Scientist: How does an antibody grip a site where greasy side chains sit among polar groups and exposed backbone? It has to cover the former without leaving the latter short of hydrogen bonds. Our target is a bacterial DUF2835 domain-containing protein.

Its sequence is: MDNRLTLKLAIDTKEAMRYYRGEVLAVWAVAENGQSVQFPASHLRQYIDQQGVHGRFSLVFDSQFKLRKLERLSD

The starting Fv, numbered sequentially along each chain, is: VH: QVQLQESGPGLVKPSETLSLTCAVSGYSISSDFNWGWIRQPPGKGLEWIGSIIFGEGTYYNPSLKSRVTISVDTSKNQFSLKLSSVTAADTAVYYCAGWKMPSASYANWGQGTLVTVSS VL: QSVLTQPPSVSAAPGQKVTISCSGSSSNIGRYFVSWYQQLPGTAPKKLIYDNNRRASGIPDRFSGSKSGTSATLGITGLQTGDEADYYCGTLESSEIWVFGGGTKLEIK

Predicted complex (target, then binder):
Amino acid sequence: MDNRLTLKLAIDTKEAMRYYRGEVLAVWAVAENGQSVQFPASHLRQYIDQQGVHGRFSLVFDSQFKLRKLERLSD
Amino acid sequence: QVQLQESGPGLVKPSETLSLTCAVSGYSISSDFNWGWIRQPPGKGLEWIGSIIFGEGTYYNPSLKSRVTISVDTSKNQFSLKLSSVTAADTAVYYCAGWKMPSASYANWGQGTLVTVSS
Amino acid sequence: QSVLTQPPSVSAAPGQKVTISCSGSSSNIGRYFVSWYQQLPGTAPKKLIYDNNRRASGIPDRFSGSKSGTSATLGITGLQTGDEADYYCGTLESSEIWVFGGGTKLEIK
Repeated sequence: MDNRLTLKLAIDTKEAMRYYRGEVLAVWAVAENGQSVQFPASHLRQYIDQQGVHGRFSLVFDSQFKLRKLERLSD
Repeated sequence: QVQLQESGPGLVKPSETLSLTCAVSGYSISSDFNWGWIRQPPGKGLEWIGSIIFGEGTYYNPSLKSRVTISVDTSKNQFSLKLSSVTAADTAVYYCAGWKMPSASYANWGQGTLVTVSS
Repeated sequence: QSVLTQPPSVSAAPGQKVTISCSGSSSNIGRYFVSWYQQLPGTAPKKLIYDNNRRASGIPDRFSGSKSGTSATLGITGLQTGDEADYYCGTLESSEIWVFGGGTKLEIK
């Protein structure tokens, strides 16, 4: 069974491009349950668009808490 | 139960390179964890040196960046610190510490090892 | 000369209460969550509080944390002689850079 944290991301274009260009390699965010998290910015790359990165996402971890993926949520 | 243990020479001559290794047990170092080095000069406070997120990159205290290299050896489940061109000001207890995901705070610490820089 | 300022020392009698402050700026405490660490004499630091006010596993509820604006506070009630230690706040200065406060020595009289 996967462990999950839900994030609401609202990253503007300037900050997203810094992740894309490799100027900042880690993202810090607060999950919807109030817990802080740091995760690799490389997981954001597929979600960067002209508005940056927006929406609700799930950080998915395996049973040993190794990060498996960042996954966009419906609705 | 994650355990961290520092090892390396306790005495280093000025201008040489300080080299330490942190052995990690109970957990794989190949995760996306933040693995850090912190030092404490005798009688003084904690100073963060830098960290590595495996597979991504290293982050260093700007005041030390020109002299510091942090690296990982996955076959030994270890990560390492090299600090070049040392002076007496680099005498300190050196700790390794782990930042277990998802939390964004150091949770697991080694016992620390004193490194003295002296001629 | 830490970017996070703590009083150098505080003292109190057994059974009493103390607070330890940690003052920062909008770039650190104002933006990121704060942790607190206890360092008993001759030992490594141990996490007490994380995410501003959450207690680490095994930490009794007489330890508490809070944050307001660019400042954070560690509270300790029911002081015991075993609480005599150095206390450090810690947080991020950016999504990648960590900083510690200068430390506060708690003396139990």

Colleague: All structures and binding effects here are computational predictions, with no experimental measurements behind them. Each step is compared with the parent, the best design so far. Residues marked heavy or light are the antibody's; the rest are the target's.

Scientist: How do heavy F33H and Y59F affect recognition?

Colleague: Predicted recognition improves, and both carry forward. In CDR-H1, heavy F33 only grazes F65, and histidine makes no lasting contact. In CDR-H2, heavy F59, lacking the hydroxyl, keeps L25 but leaves A26, whose backbone now hydrogen-bonds to light E96. That bond may help, though neither replacement can take sole credit.

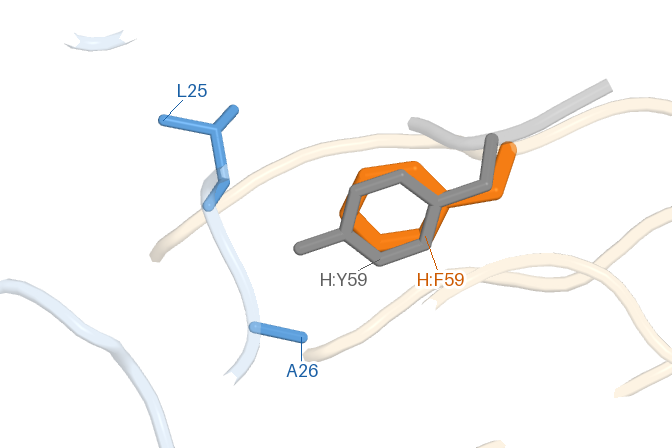
Heavy Y59F near L25 and A26, with the old side chain gray, the new one orange and target residues blue. Dashes in these pictures mark polar contacts in a single prediction; the text follows the consensus of the predictions, so the two can differ.

Scientist: Do heavy S31L and light Y32L damage the interface?

Colleague: Yes, predicted binding suffers badly, and no reliable pose emerges. In the parent, heavy S31 touches K66 and light Y32 rests against W28. Leucine may be a poor substitute for that aromatic pairing.

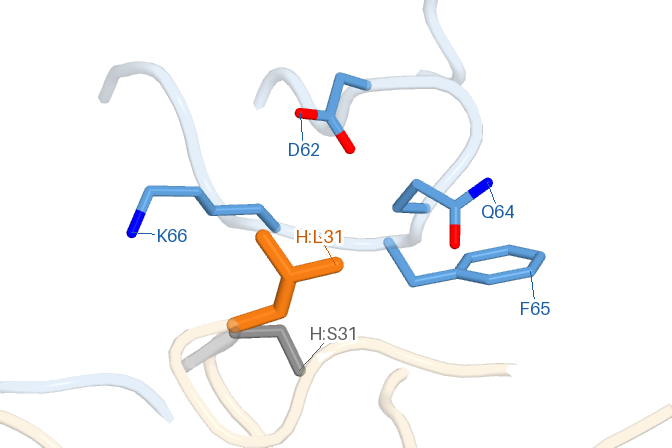
Heavy S31L, overlaid on the parent's pose, near D62, Q64, F65 and K66.

Scientist: Heavy D32N with E56W: keep, cut, or indifferent?

Colleague: Cut; modelled binding worsens sharply. Heavy N32 retains L67 but loses P40. Heavy W56 lies against L25, giving up glutamate's P40 contact and S42 hydrogen bond. Extra greasy surface apparently cannot make up for these losses.

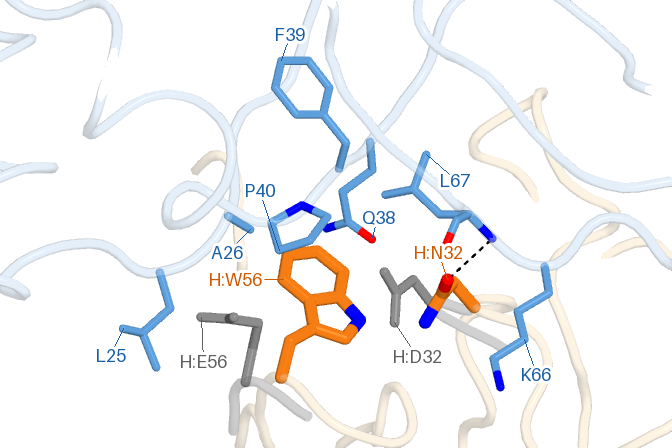
Heavy D32N and E56W near L25, P40 and L67.

Scientist: Is binding preserved, improved, or reduced after heavy A104L and light E96D?

Colleague: Greatly reduced, the prediction says, with no dependable pose. Heavy A104 sits against S36, where leucine may crowd it. Light E96 bonds to the backbone of L25 and A26, which the shorter aspartate may not reach.

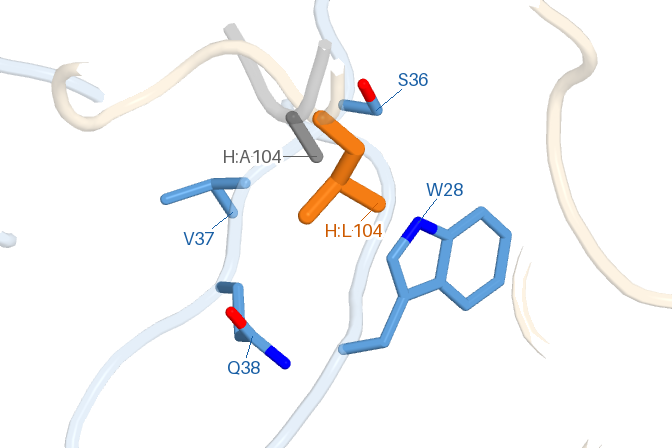
Heavy A104L near W28, S36, V37 and Q38.

Scientist: Do light D51S and S95E improve recognition?

Colleague: No, computed recognition is far worse, and the placement is uncertain. The parent's light D51 hydrogen-bonds to the side chain and backbone of S36, and light S95 to the backbone of A26. Changing both length and charge could disrupt these bonds.

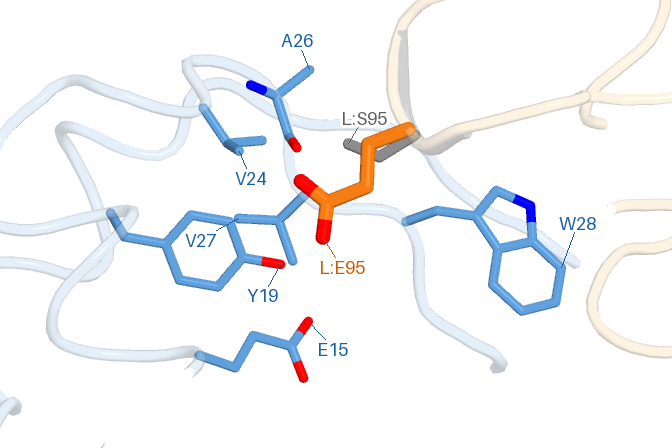
Light S95E, overlaid on the parent's pose, near Y19, V24, A26 and W28.

Scientist: Do heavy P102V and light S95N raise, lower, or preserve binding?

Colleague: They raise predicted binding substantially, making this the parent. In CDR-H3, valine keeps proline's L5 contact and adds Q35 and F61. In CDR-L3, asparagine keeps the bonds to A26 and Q38, adds one to Y19, and nestles against V24 and A26. Heavy E56 also gains a salt bridge with R45. Both replacements plausibly fill the site better, but their shares are unknown.

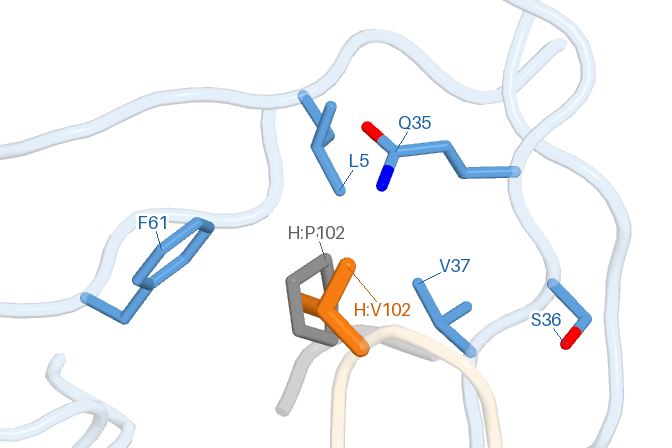
Heavy P102V near L5, Q35 and F61.

Scientist: What do light D51T and L92F do to recognition?

Colleague: It suffers heavily in the model. Light F92 keeps W28 and adds Q38, but light T51 loses both S36 bonds and merely brushes G34. Heavy S103 and A104 lose contacts with S36 too, suggesting that this stretch loosens.

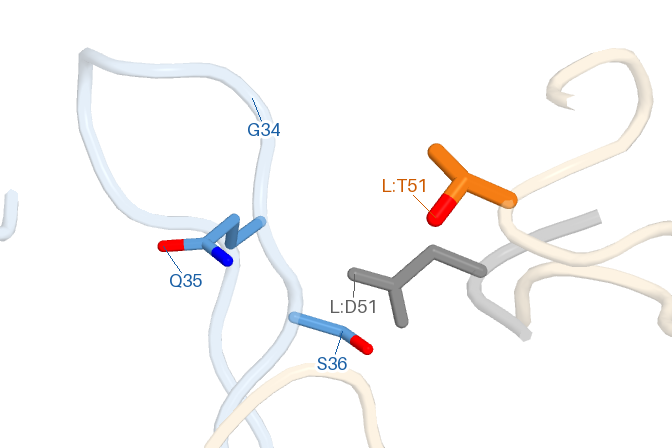
Light D51T near G34, Q35 and S36.

Scientist: Do heavy E56H and light D51H harm the interface?

Colleague: Yes, expected binding falls steeply, with no trustworthy pose. The parent's two carboxylates engage S42, R45 and S36. Histidine lacks their negative charge and probably cannot reproduce their bonding geometry.

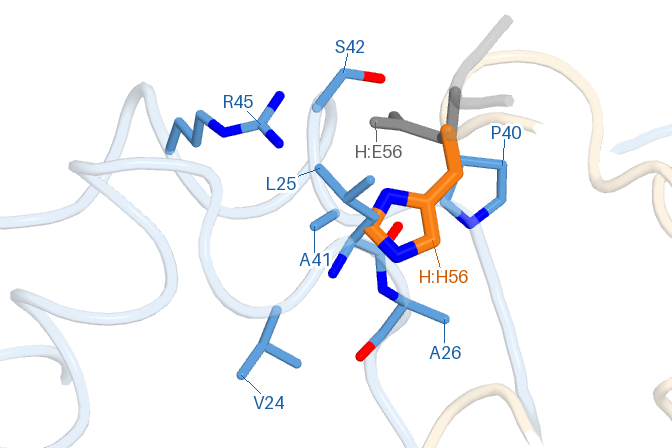
Heavy E56H, overlaid on the parent's pose, near P40, S42 and R45.

Scientist: What's your call on light R54Y with E96T?

Colleague: Cut; predicted binding is much weaker and the pose unresolved. Light R54 bonds to the backbone of N33, and light E96 to that of L25 and A26. The replacements may miss both attachment points.

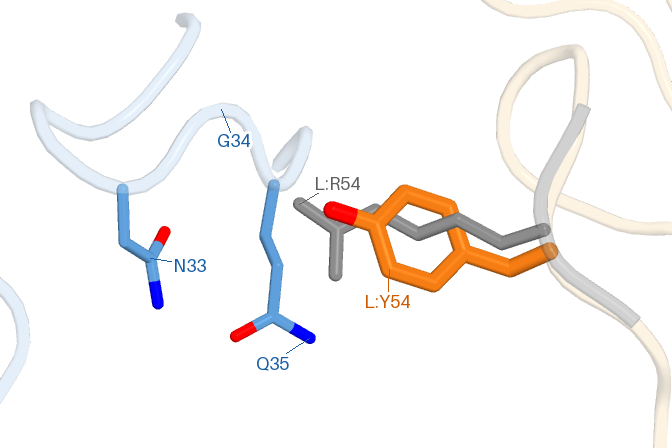
Light R54Y, overlaid on the parent's pose, near N33, G34 and Q35.

Scientist: How does binding fare with light R54Y and N95L?

Colleague: It is greatly reduced in the prediction. Tyrosine scarcely reaches N33. Leucine contacts Y19, V24 and W28 and keeps the main-chain bond to Q38, but cannot make asparagine's bonds to Y19 and A26. Lost polar contacts, including heavy E56's salt bridge, seem to outweigh the new packing.

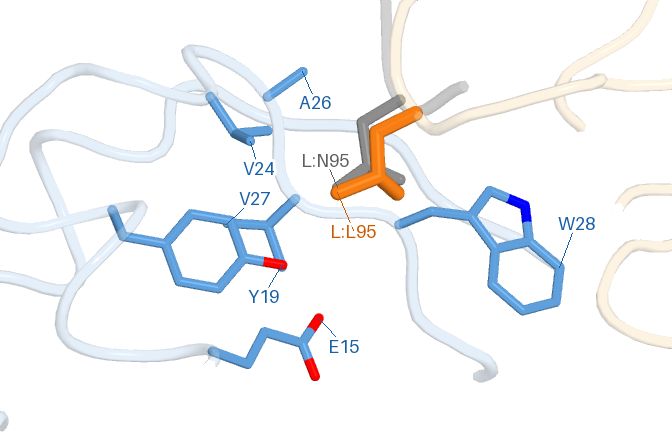
Light N95L near Y19, V24, A26 and W28.

Scientist: Do heavy N34T and V102N give better recognition?

Colleague: No, modelled recognition worsens. Threonine gains a hydrogen bond to Q38, but asparagine trades valine's L5, Q35 and F61 contacts for F65, and heavy E56 lets go of P40 and S42. A polar amide probably suits the greasy patch poorly.

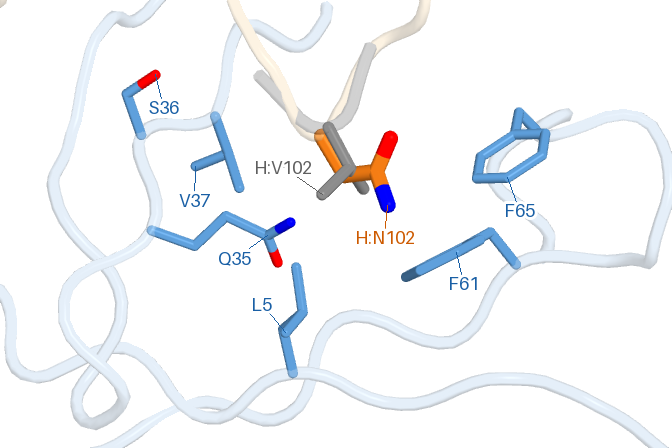
Heavy V102N near L5, Q35, F61 and F65.

Scientist: Which way do heavy I53H and light Y32W move binding?

Colleague: They lower predicted binding sharply, leaving no convincing pose. The parent sets heavy I53 against P40 and light Y32 against W28. Histidine's polarity or tryptophan's bulk could spoil those fits.

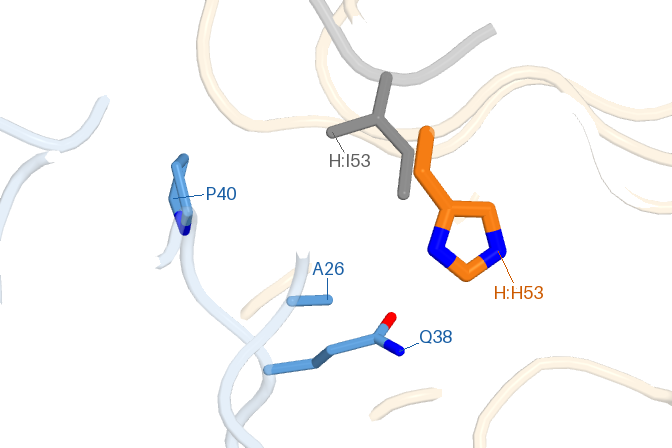
Heavy I53H near A26, Q38 and P40.

Scientist: What is the effect of heavy V102I and S103A on recognition?

Colleague: Computed recognition looks essentially the same, so the parent stays. Isoleucine keeps valine's contacts and adds F65, while heavy K100 loses F65 and heavy M101 loses L59. Alanine preserves the S36 bonds, which use the antibody's backbone and so need no hydroxyl.

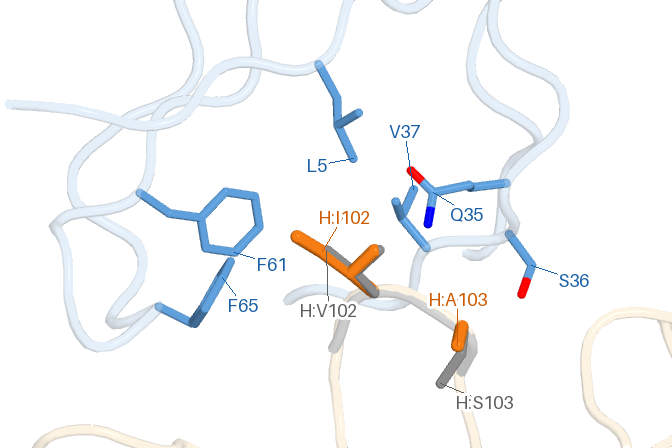
Heavy V102I and S103A near L5, S36, F61 and F65.

Scientist: Do heavy E56I and light D51S hurt the interface?

Colleague: Yes, binding is predicted to suffer. Isoleucine covers L25, A26 and P40 but forfeits the S42 bonds and R45 salt bridge, while serine loses hold of S36. Again, packing appears not to repay lost polar contacts.

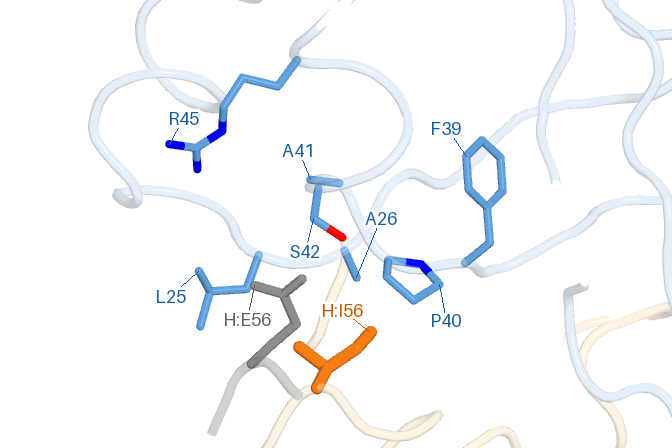
Heavy E56I near L25, A26, P40, S42 and R45.

Scientist: Keep or cut heavy D32I with light E96V?

Colleague: Cut; expected binding is far worse. Heavy position 32 has no persistent contact in this parent or the variant. Light V96 touches A26 but loses glutamate's bonds to the L25 and A26 backbone, the more visible explanation.

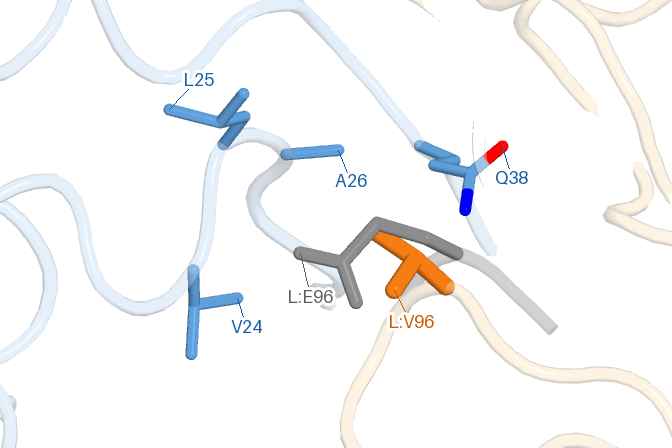
Light E96V near V24, L25 and A26.

Scientist: Is binding preserved with light F33S and E96Y?

Colleague: It is strongly reduced in the model, and no clear pose forms. Light F33 spans W28, V30 and S36, which serine is probably too small to cover. Tyrosine also removes the backbone-binding carboxylate of light E96.

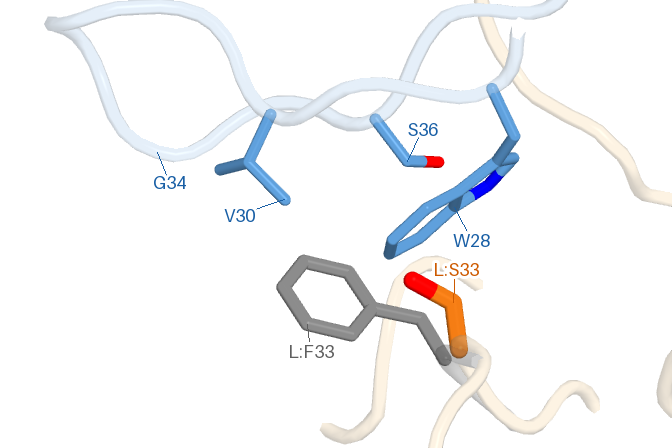
Light F33S, overlaid on the parent's pose, near W28, V30 and S36.

Scientist: Do heavy S31E and V102W enhance recognition?

Colleague: No, predicted recognition worsens. Glutamate loses serine's K66 contact despite its complementary charge. Tryptophan keeps L5 and F61 and exchanges Q35 for F65, while heavy M101, S103 and A104 shed contacts, suggesting that its bulk displaces the loop.

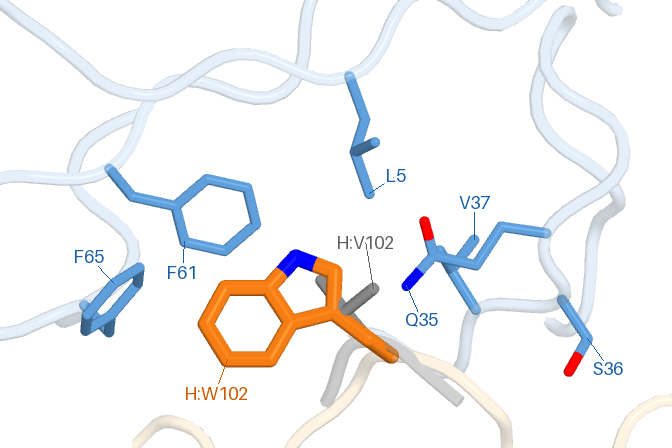
Heavy S31E's partner replacement, heavy V102W, near L5, Q35, F61 and F65.

Scientist: Which design comes out best?

Colleague: The one carrying heavy F33H, Y59F and P102V with light S95N. Its predicted binding is far better than the start's, and its interface is modelled with confidence.

Its sequence is: VH: QVQLQESGPGLVKPSETLSLTCAVSGYSISSDHNWGWIRQPPGKGLEWIGSIIFGEGTFYNPSLKSRVTISVDTSKNQFSLKLSSVTAADTAVYYCAGWKMVSASYANWGQGTLVTVSS VL: QSVLTQPPSVSAAPGQKVTISCSGSSSNIGRYFVSWYQQLPGTAPKKLIYDNNRRASGIPDRFSGSKSGTSATLGITGLQTGDEADYYCGTLESNEIWVFGGGTKLEIK

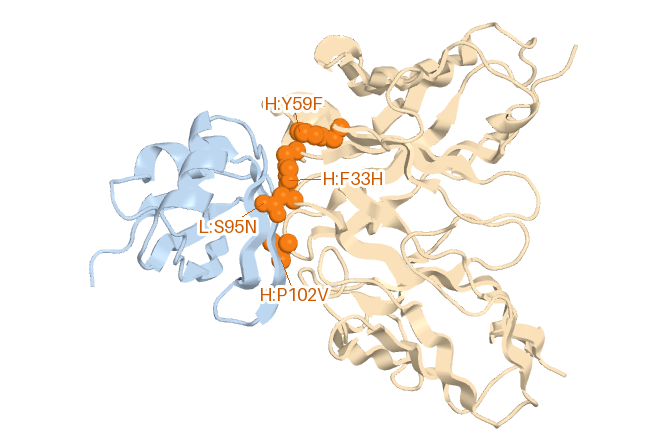
The final complex, with the target pale blue, the antibody pale orange and changed side chains as orange spheres.

Scientist: So what does this target want?

Colleague: The predictions favor a greasy core held by well-placed polar groups. Heavy M101 covers F39, L59, F61 and L67, and heavy 102 suits valine or isoleucine against L5 and F61. Heavy 101 and 103 pair backbone to backbone with Q38 and S36, beside a small heavy A104. Light Y32, F33 and L92 surround W28.

Around that core, they favor carboxylates at heavy 56 for S42 and R45, light 51 for S36, and light 96 for the L25 and A26 backbone. Asparagine at light 95 reaches Y19 and A26, and arginine at light 54 reaches N33.

They argue against trading those polar side chains for greasy ones, shortening light E96, or putting an amide or a large ring at heavy 102. Since replacements come in pairs, each single-position preference remains an inference.